# Substitutions in a nanobody against a Psychromonas DUF5062 protein

The target was a DUF5062 family protein from Psychromonas, and the sequence used may represent one domain of it.

Target sequence: MKKIKNESQLLQHAIKLGAAYAVKRGYAGIDSTTSVKDKQECIYRLLVQDKLITPLNEADENTANIRHKLVIWIMKNLPADHSLLK

Starting nanobody (VHH, 117 residues): EVQLVESGGGLVQPGRSLTLSCAASGFKVSKNSMGWYRQAPGKQRELVAAIMGLLTKYADSVKGRFTISRDNAKNSIYLQMNSLRPEDTALYYCAAEKDPISDELYWGQGTQVTVSS

Backbone model:
Amino acid sequence: MKKIKNESQLLQHAIKLGAAYAVKRGYAGIDSTTSVKDKQECIYRLLVQDKLITPLNEADENTANIRHKLVIWIMKNLPADHSLLK
Amino acid sequence: EVQLVESGGGLVQPGRSLTLSCAASGFKVSKNSMGWYRQAPGKQRELVAAIMGLLTKYADSVKGRFTISRDNAKNSIYLQMNSLRPEDTALYYCAAEKDPISDELYWGQGTQVTVSS
């Protein structure tokens, strides 16, 4: 898996935006006690269900690959001149 | 083959509680979006509650009274219905997504809930 510049910061942004998206879709259940791993999985599944990202193959569905999918997703949803994309 | 089997419906008085169960086979409830829908006579089928991982949502008409939950060990989801009203009378269906790309759902055959004096 390729390293992405600012990956940790991009992931944090993806989780923030994904959690806000879940609330906009009427979902509850993510809060300050929810682990980062659980947040990533819930957001990933919601984005796949809503056809905003493509699913991983079952054999490739692990924490690292889910994180990568979320990072790629947020990179496509940020303005092209965003500081995290430079 | 995917099967969804609902149980727990019946006739109850207003203000009472009822628990619906949906046993799934052919897939893991921990992996799929699932939910409860209902259809009253003369009305469209409507979403009552959905669960996807830790995420839940509810129709406004049942929020605060109904609770969806999941038991991965029993491969089942549940709907706890409290403070039942005559308006909750309907055929209740368990549903599950067929796959992450399709909008199609697997459906159970339904369990009747009747709330009447």

Numbering is sequential along each chain and follows no antibody scheme. All structures and effects on binding were computed, and none was tested experimentally.

The site spanned helices and loops. The binder's CDR2 lay against a largely nonpolar patch around target Y27, I30, C42 and L46, bordered by R45 and Q49. Binder S33 in CDR1 hydrogen-bonded to target Q49, while CDR3 met target loop residues K51 and P55.

## M52G

M52G was predicted to impair binding severely. In CDR2, the methionine had rested against target Y27, R45, L46 and Q49, and with glycine the binder could not be placed reliably. Removing the side chain probably cost central packing and may also have loosened the loop.

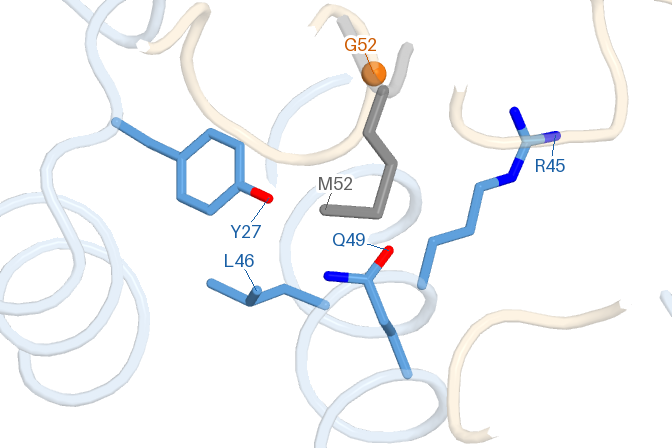
M52G laid onto the earlier design's pose, with the old side chain gray, the new residue orange and target Y27, R45, L46 and Q49 blue. The close-ups each come from a single predicted structure, whose polar contacts are dashed; only those that persist from model to model count as bonds in the text.

## P100A + S102T

The prediction for P100A + S102T was no real difference in affinity from the starting design. In CDR3, alanine traded proline's packing against target P55 for glancing contact with V48 and Q49. Binder S102 had no consistent partner, and threonine only grazed target K51. The proline ring appeared dispensable.

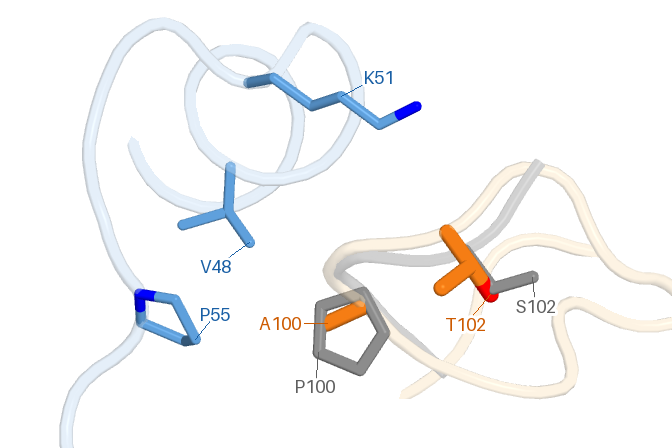
P100A + S102T with target V48, K51 and P55.

## T56D

Applied to the starting design, T56D disfavored modeled binding. Binder T56 in CDR2 had shared a backbone-to-backbone hydrogen bond with target A28, whereas the aspartate variant had no dependable pose. Aspartate suits an extended backbone less well than threonine and is costly to desolvate, either of which might have disturbed the pairing.

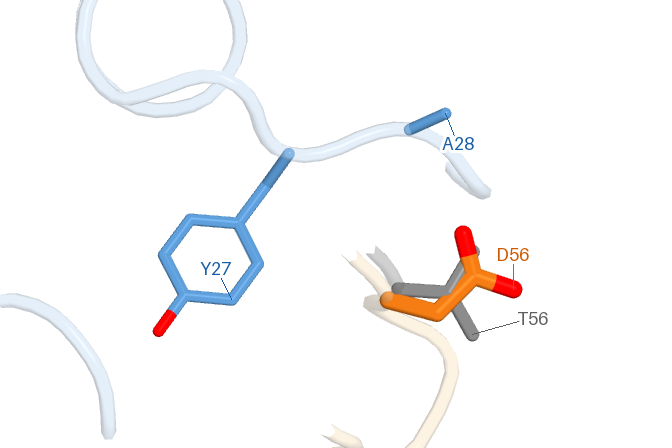
T56D with target Y27 and A28.

## S102D

Following S102D, the binder was expected to hold the target about as tightly as the starting design. Neither serine nor aspartate made lasting contact from this CDR3 position, so the new charge probably remained in solvent.

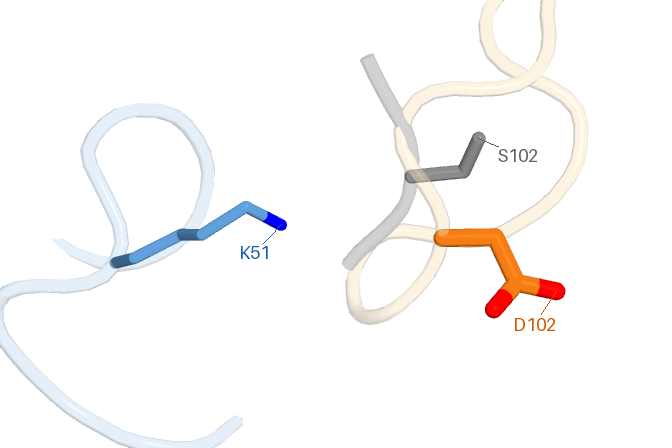
S102D with target K51.

## M52I + L55I

M52I + L55I made essentially no difference to predicted binding. In CDR2, I52 retained target Y27, R45 and L46 but lost Q49. Binder I55 kept target Y27, I30 and C42 while exchanging A22 and L46 for A28 and G29. Elsewhere, binder K31 settled against target R45, and binder P100 gained a backbone hydrogen bond to target K51. Gains and losses may have balanced, and the pair was not kept.

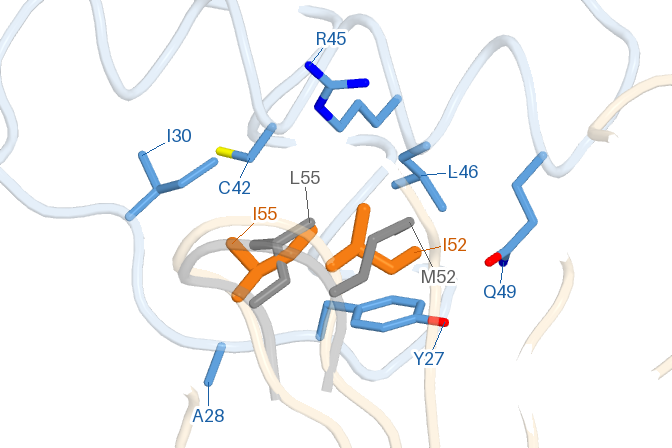
M52I + L55I with target Y27, A28, I30, C42, R45, L46 and Q49.

## K31Y

For K31Y, the estimate was a loss in affinity. This CDR1 lysine had only brushed target R45 and E61, yet tyrosine left the binder's placement uncertain. The ring may have been hard to accommodate, though such light contacts did not explain the loss.

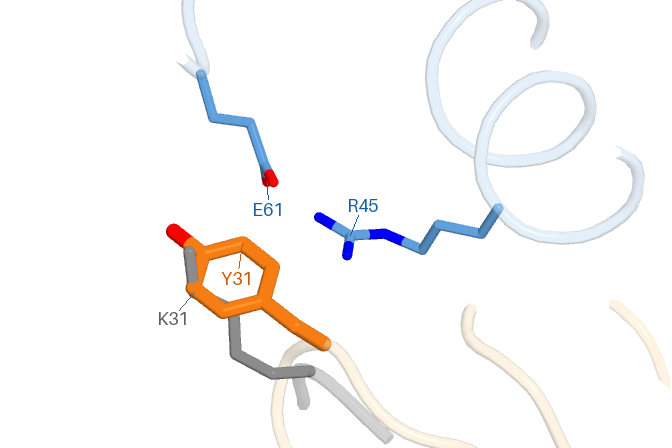
K31Y with target R45 and E61.

## P100W

Applied to the starting design, P100W was computed to be binding-neutral. Where proline had packed against target P55, tryptophan spread across V48, K51, T54 and P55. It also hydrogen-bonded to the backbone of target V48 and made a backbone hydrogen bond to K51. A broader CDR3 footprint was apparently not enough to help.

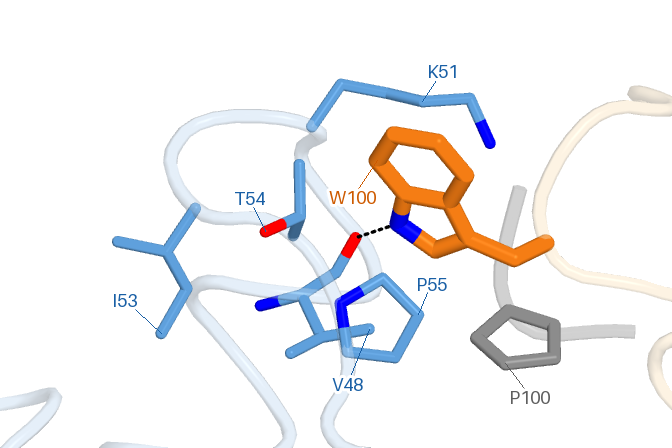
P100W with target V48, K51, I53, T54 and P55.

## L55M + I101L

After L55M + I101L, predicted binding was about as tight as before. In CDR2, methionine preserved leucine's contacts with target A22, Y27, I30, C42 and L46, as suited a flexible nonpolar chain of similar size. In CDR3, L101 stayed against target P55 but lacked isoleucine's backbone hydrogen bond to K51. The starting design remained the best design so far.

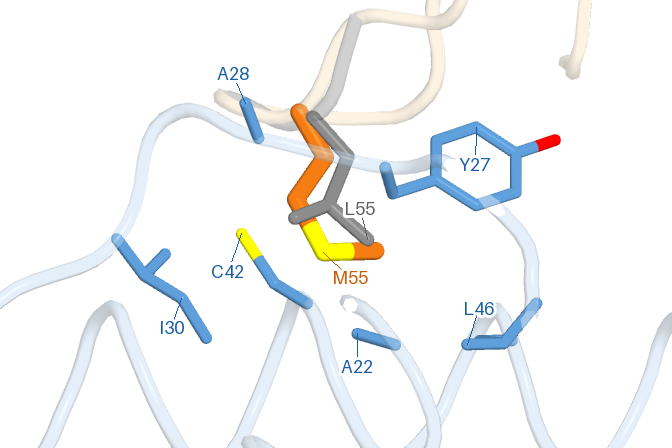
L55M with target A22, Y27, A28, I30, C42 and L46.

## P100R

P100R was predicted to improve binding. Arginine maintained the CDR3 packing against target P55 and added a salt bridge to target E61. Since the alanine and tryptophan variants had brought no gain, the likely advantage was a positive charge on a chain long enough to reach the glutamate. P100R was carried forward.

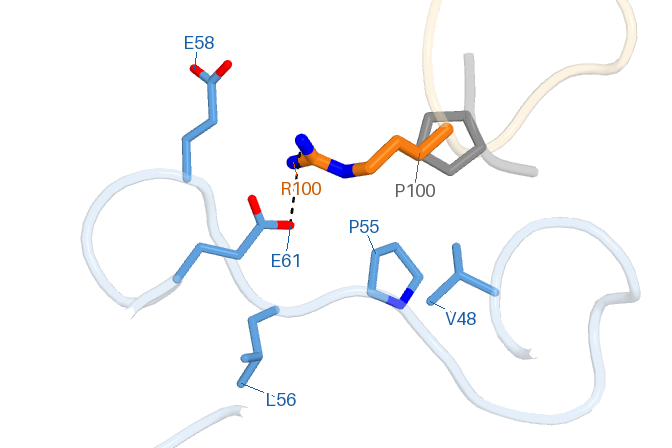
P100R with target V48, P55, L56, E58 and E61.

## S30F + K57N

The prediction for S30F + K57N was a large loss in affinity relative to the P100R design. In CDR1, F30 lost serine's backbone hydrogen bond to target R45 and merely skimmed that residue. In CDR2, N57 kept lysine's hydrogen bond to the target R25 backbone and its packing against G26 and Y27, while removing a positive charge near R25. However, binder R100 now lay close to the similarly charged target R45. Neither substitution was tested alone, so the loss could not be assigned.

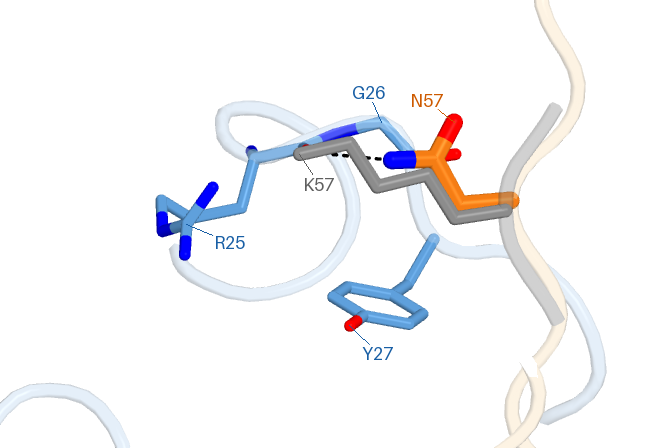
K57N with target R25, G26 and Y27.

## M52L

Applied to the best design so far, M52L was neutral for modeled binding. Leucine held target R45 and L46 but gave up Y27 and Q49, and binder S30 lost its backbone hydrogen bond to R45. Together with the glycine and isoleucine variants, this suggested that the position needed nonpolar bulk more than a particular shape. Methionine was retained.

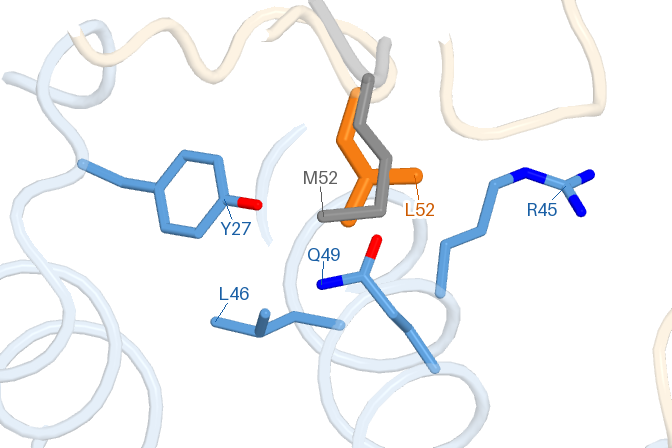
M52L with target Y27, R45, L46 and Q49.

## R100G

Following R100G, the binder was expected to bind less tightly. Glycine lost both the salt bridge to target E61 and the packing against P55, leaving faint contact with V48 and K51. The backbone hydrogen bond from binder S30 to target R45 also disappeared. This supported a role for the arginine, which stayed, although added loop flexibility may have contributed.

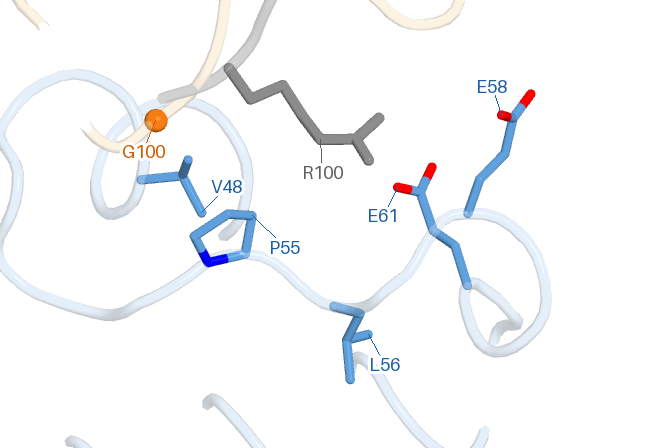
R100G with target V48, P55, L56, E58 and E61.

## G53A + I101L

G53A + I101L greatly improved predicted binding. In CDR2, glycine had scarcely reached target C42 and R45, whereas alanine packed against C42. In CDR3, L101 replaced a backbone hydrogen bond to target K51 with packing against P55. Binder S30 lost its backbone bond to target R45, and binder L55 lost contact with target A22.

The added methyl may have filled a small gap or steadied CDR2. The earlier neutral result for L55M + I101L fitted that reading, but G53A was never isolated, so the gain belonged to the pair. Both were carried forward with P100R.

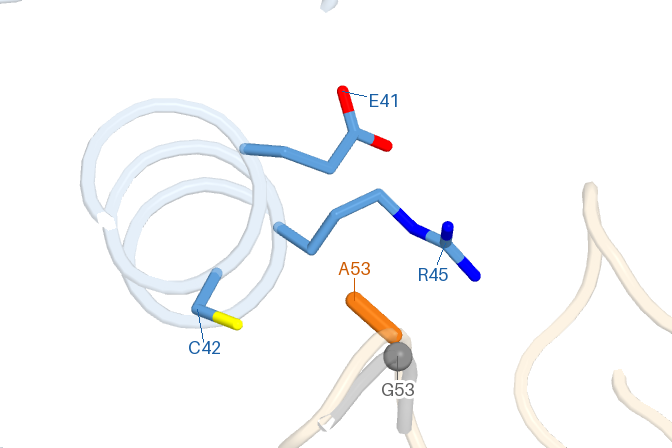
G53A with target E41, C42 and R45.

## K31S + L55I

For K31S + L55I, the estimate was a steep drop in affinity from the best design so far. In CDR1, serine preserved the backbone hydrogen bond that K31 now made to target R45. In CDR2, isoleucine again lost target L46 and picked up A28 and G29. Its branching near the backbone may have fitted poorly here, but L55I had been tolerated alongside M52I. The cause could therefore have been the missing lysine, the changed background or the combination.

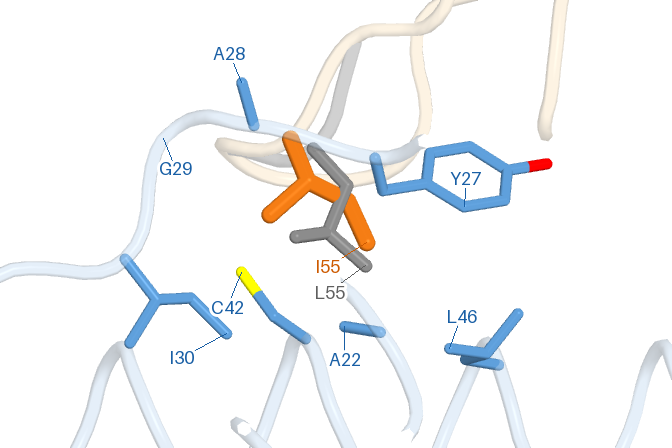
L55I with target A22, Y27, A28, G29, I30, C42 and L46.

## N32K

Applied to the best design so far, N32K favored modeled binding. Both asparagine and lysine made only marginal contact with target R45 from this CDR1 position, so the contacts offered no explanation. N32K was carried forward.

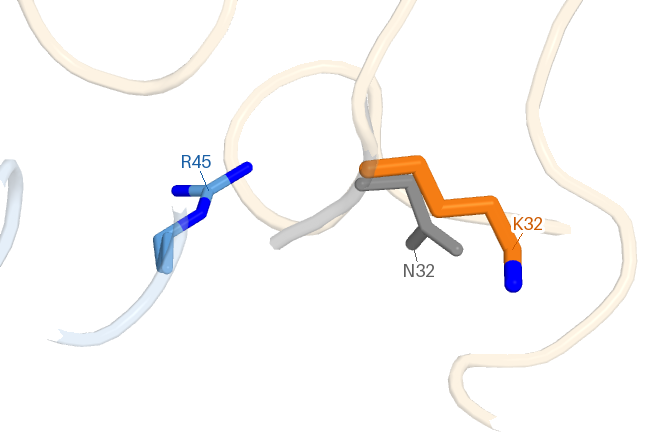
N32K with target R45.

## L55W + T56L

After L55W + T56L, the binder was predicted to hold the target less tightly. In CDR2, tryptophan kept leucine's partners, added target A22, A28 and I43, and hydrogen-bonded to the C42 backbone. Binder L56 preserved the backbone pairing with target A28. Target R45 gained a salt bridge from binder E97 and packing from binder R100, while binder K57 lost target G26. Despite the wider contact, the large ring may have strained the fit, or leucine may have suited position 56 poorly. Neither was kept.

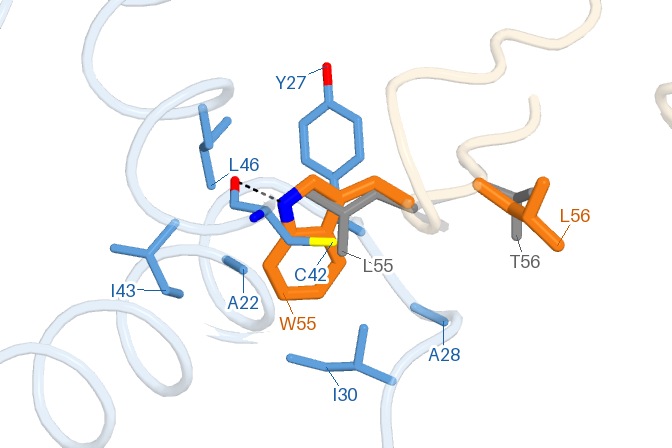
L55W + T56L with target A22, Y27, A28, I30, C42, I43 and L46.

## N32K + G53A + P100R + I101L

The best design overall carried N32K + G53A + P100R + I101L. Its predicted binding was far better than that of the start, and its interface was modeled with confidence.

Final sequence: EVQLVESGGGLVQPGRSLTLSCAASGFKVSKKSMGWYRQAPGKQRELVAAIMALLTKYADSVKGRFTISRDNAKNSIYLQMNSLRPEDTALYYCAAEKDRLSDELYWGQGTQVTVSS

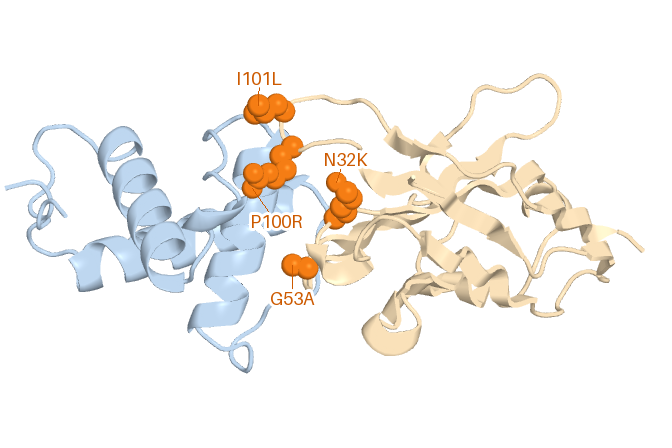
The final complex, with the target pale blue, the binder pale orange and side chains that differ from the start as orange spheres.

The predictions favored a binder whose CDR2 covered the target's Y27, I30, C42 and L46 patch with small to medium nonpolar side chains. Binder position 52 accepted methionine, leucine or, in a paired variant, isoleucine. Leucine or methionine suited position 55, and alanine at 53 was favored together with leucine at 101. In CDR3, the preferred residue at 100 was arginine, within reach of target E61, while position 102 tolerated the small polar residues tried. Lysine was favored at CDR1 position 32 for reasons that remained unclear.

Around these positions, the best model retained packing from binder L54 against target D38 and C42, and from binder K57 against target G26 and Y27. It also kept polar links from binder S33, the T56 backbone and D103 to target Q49, A28 and K51, respectively. The predictions argued against glycine at binder positions 52 and 100, aspartate at 56 and tyrosine at 31, as well as the pairs S30F + K57N, K31S + L55I and L55W + T56L. They favored close fit and a well-placed charge over added aromatic bulk.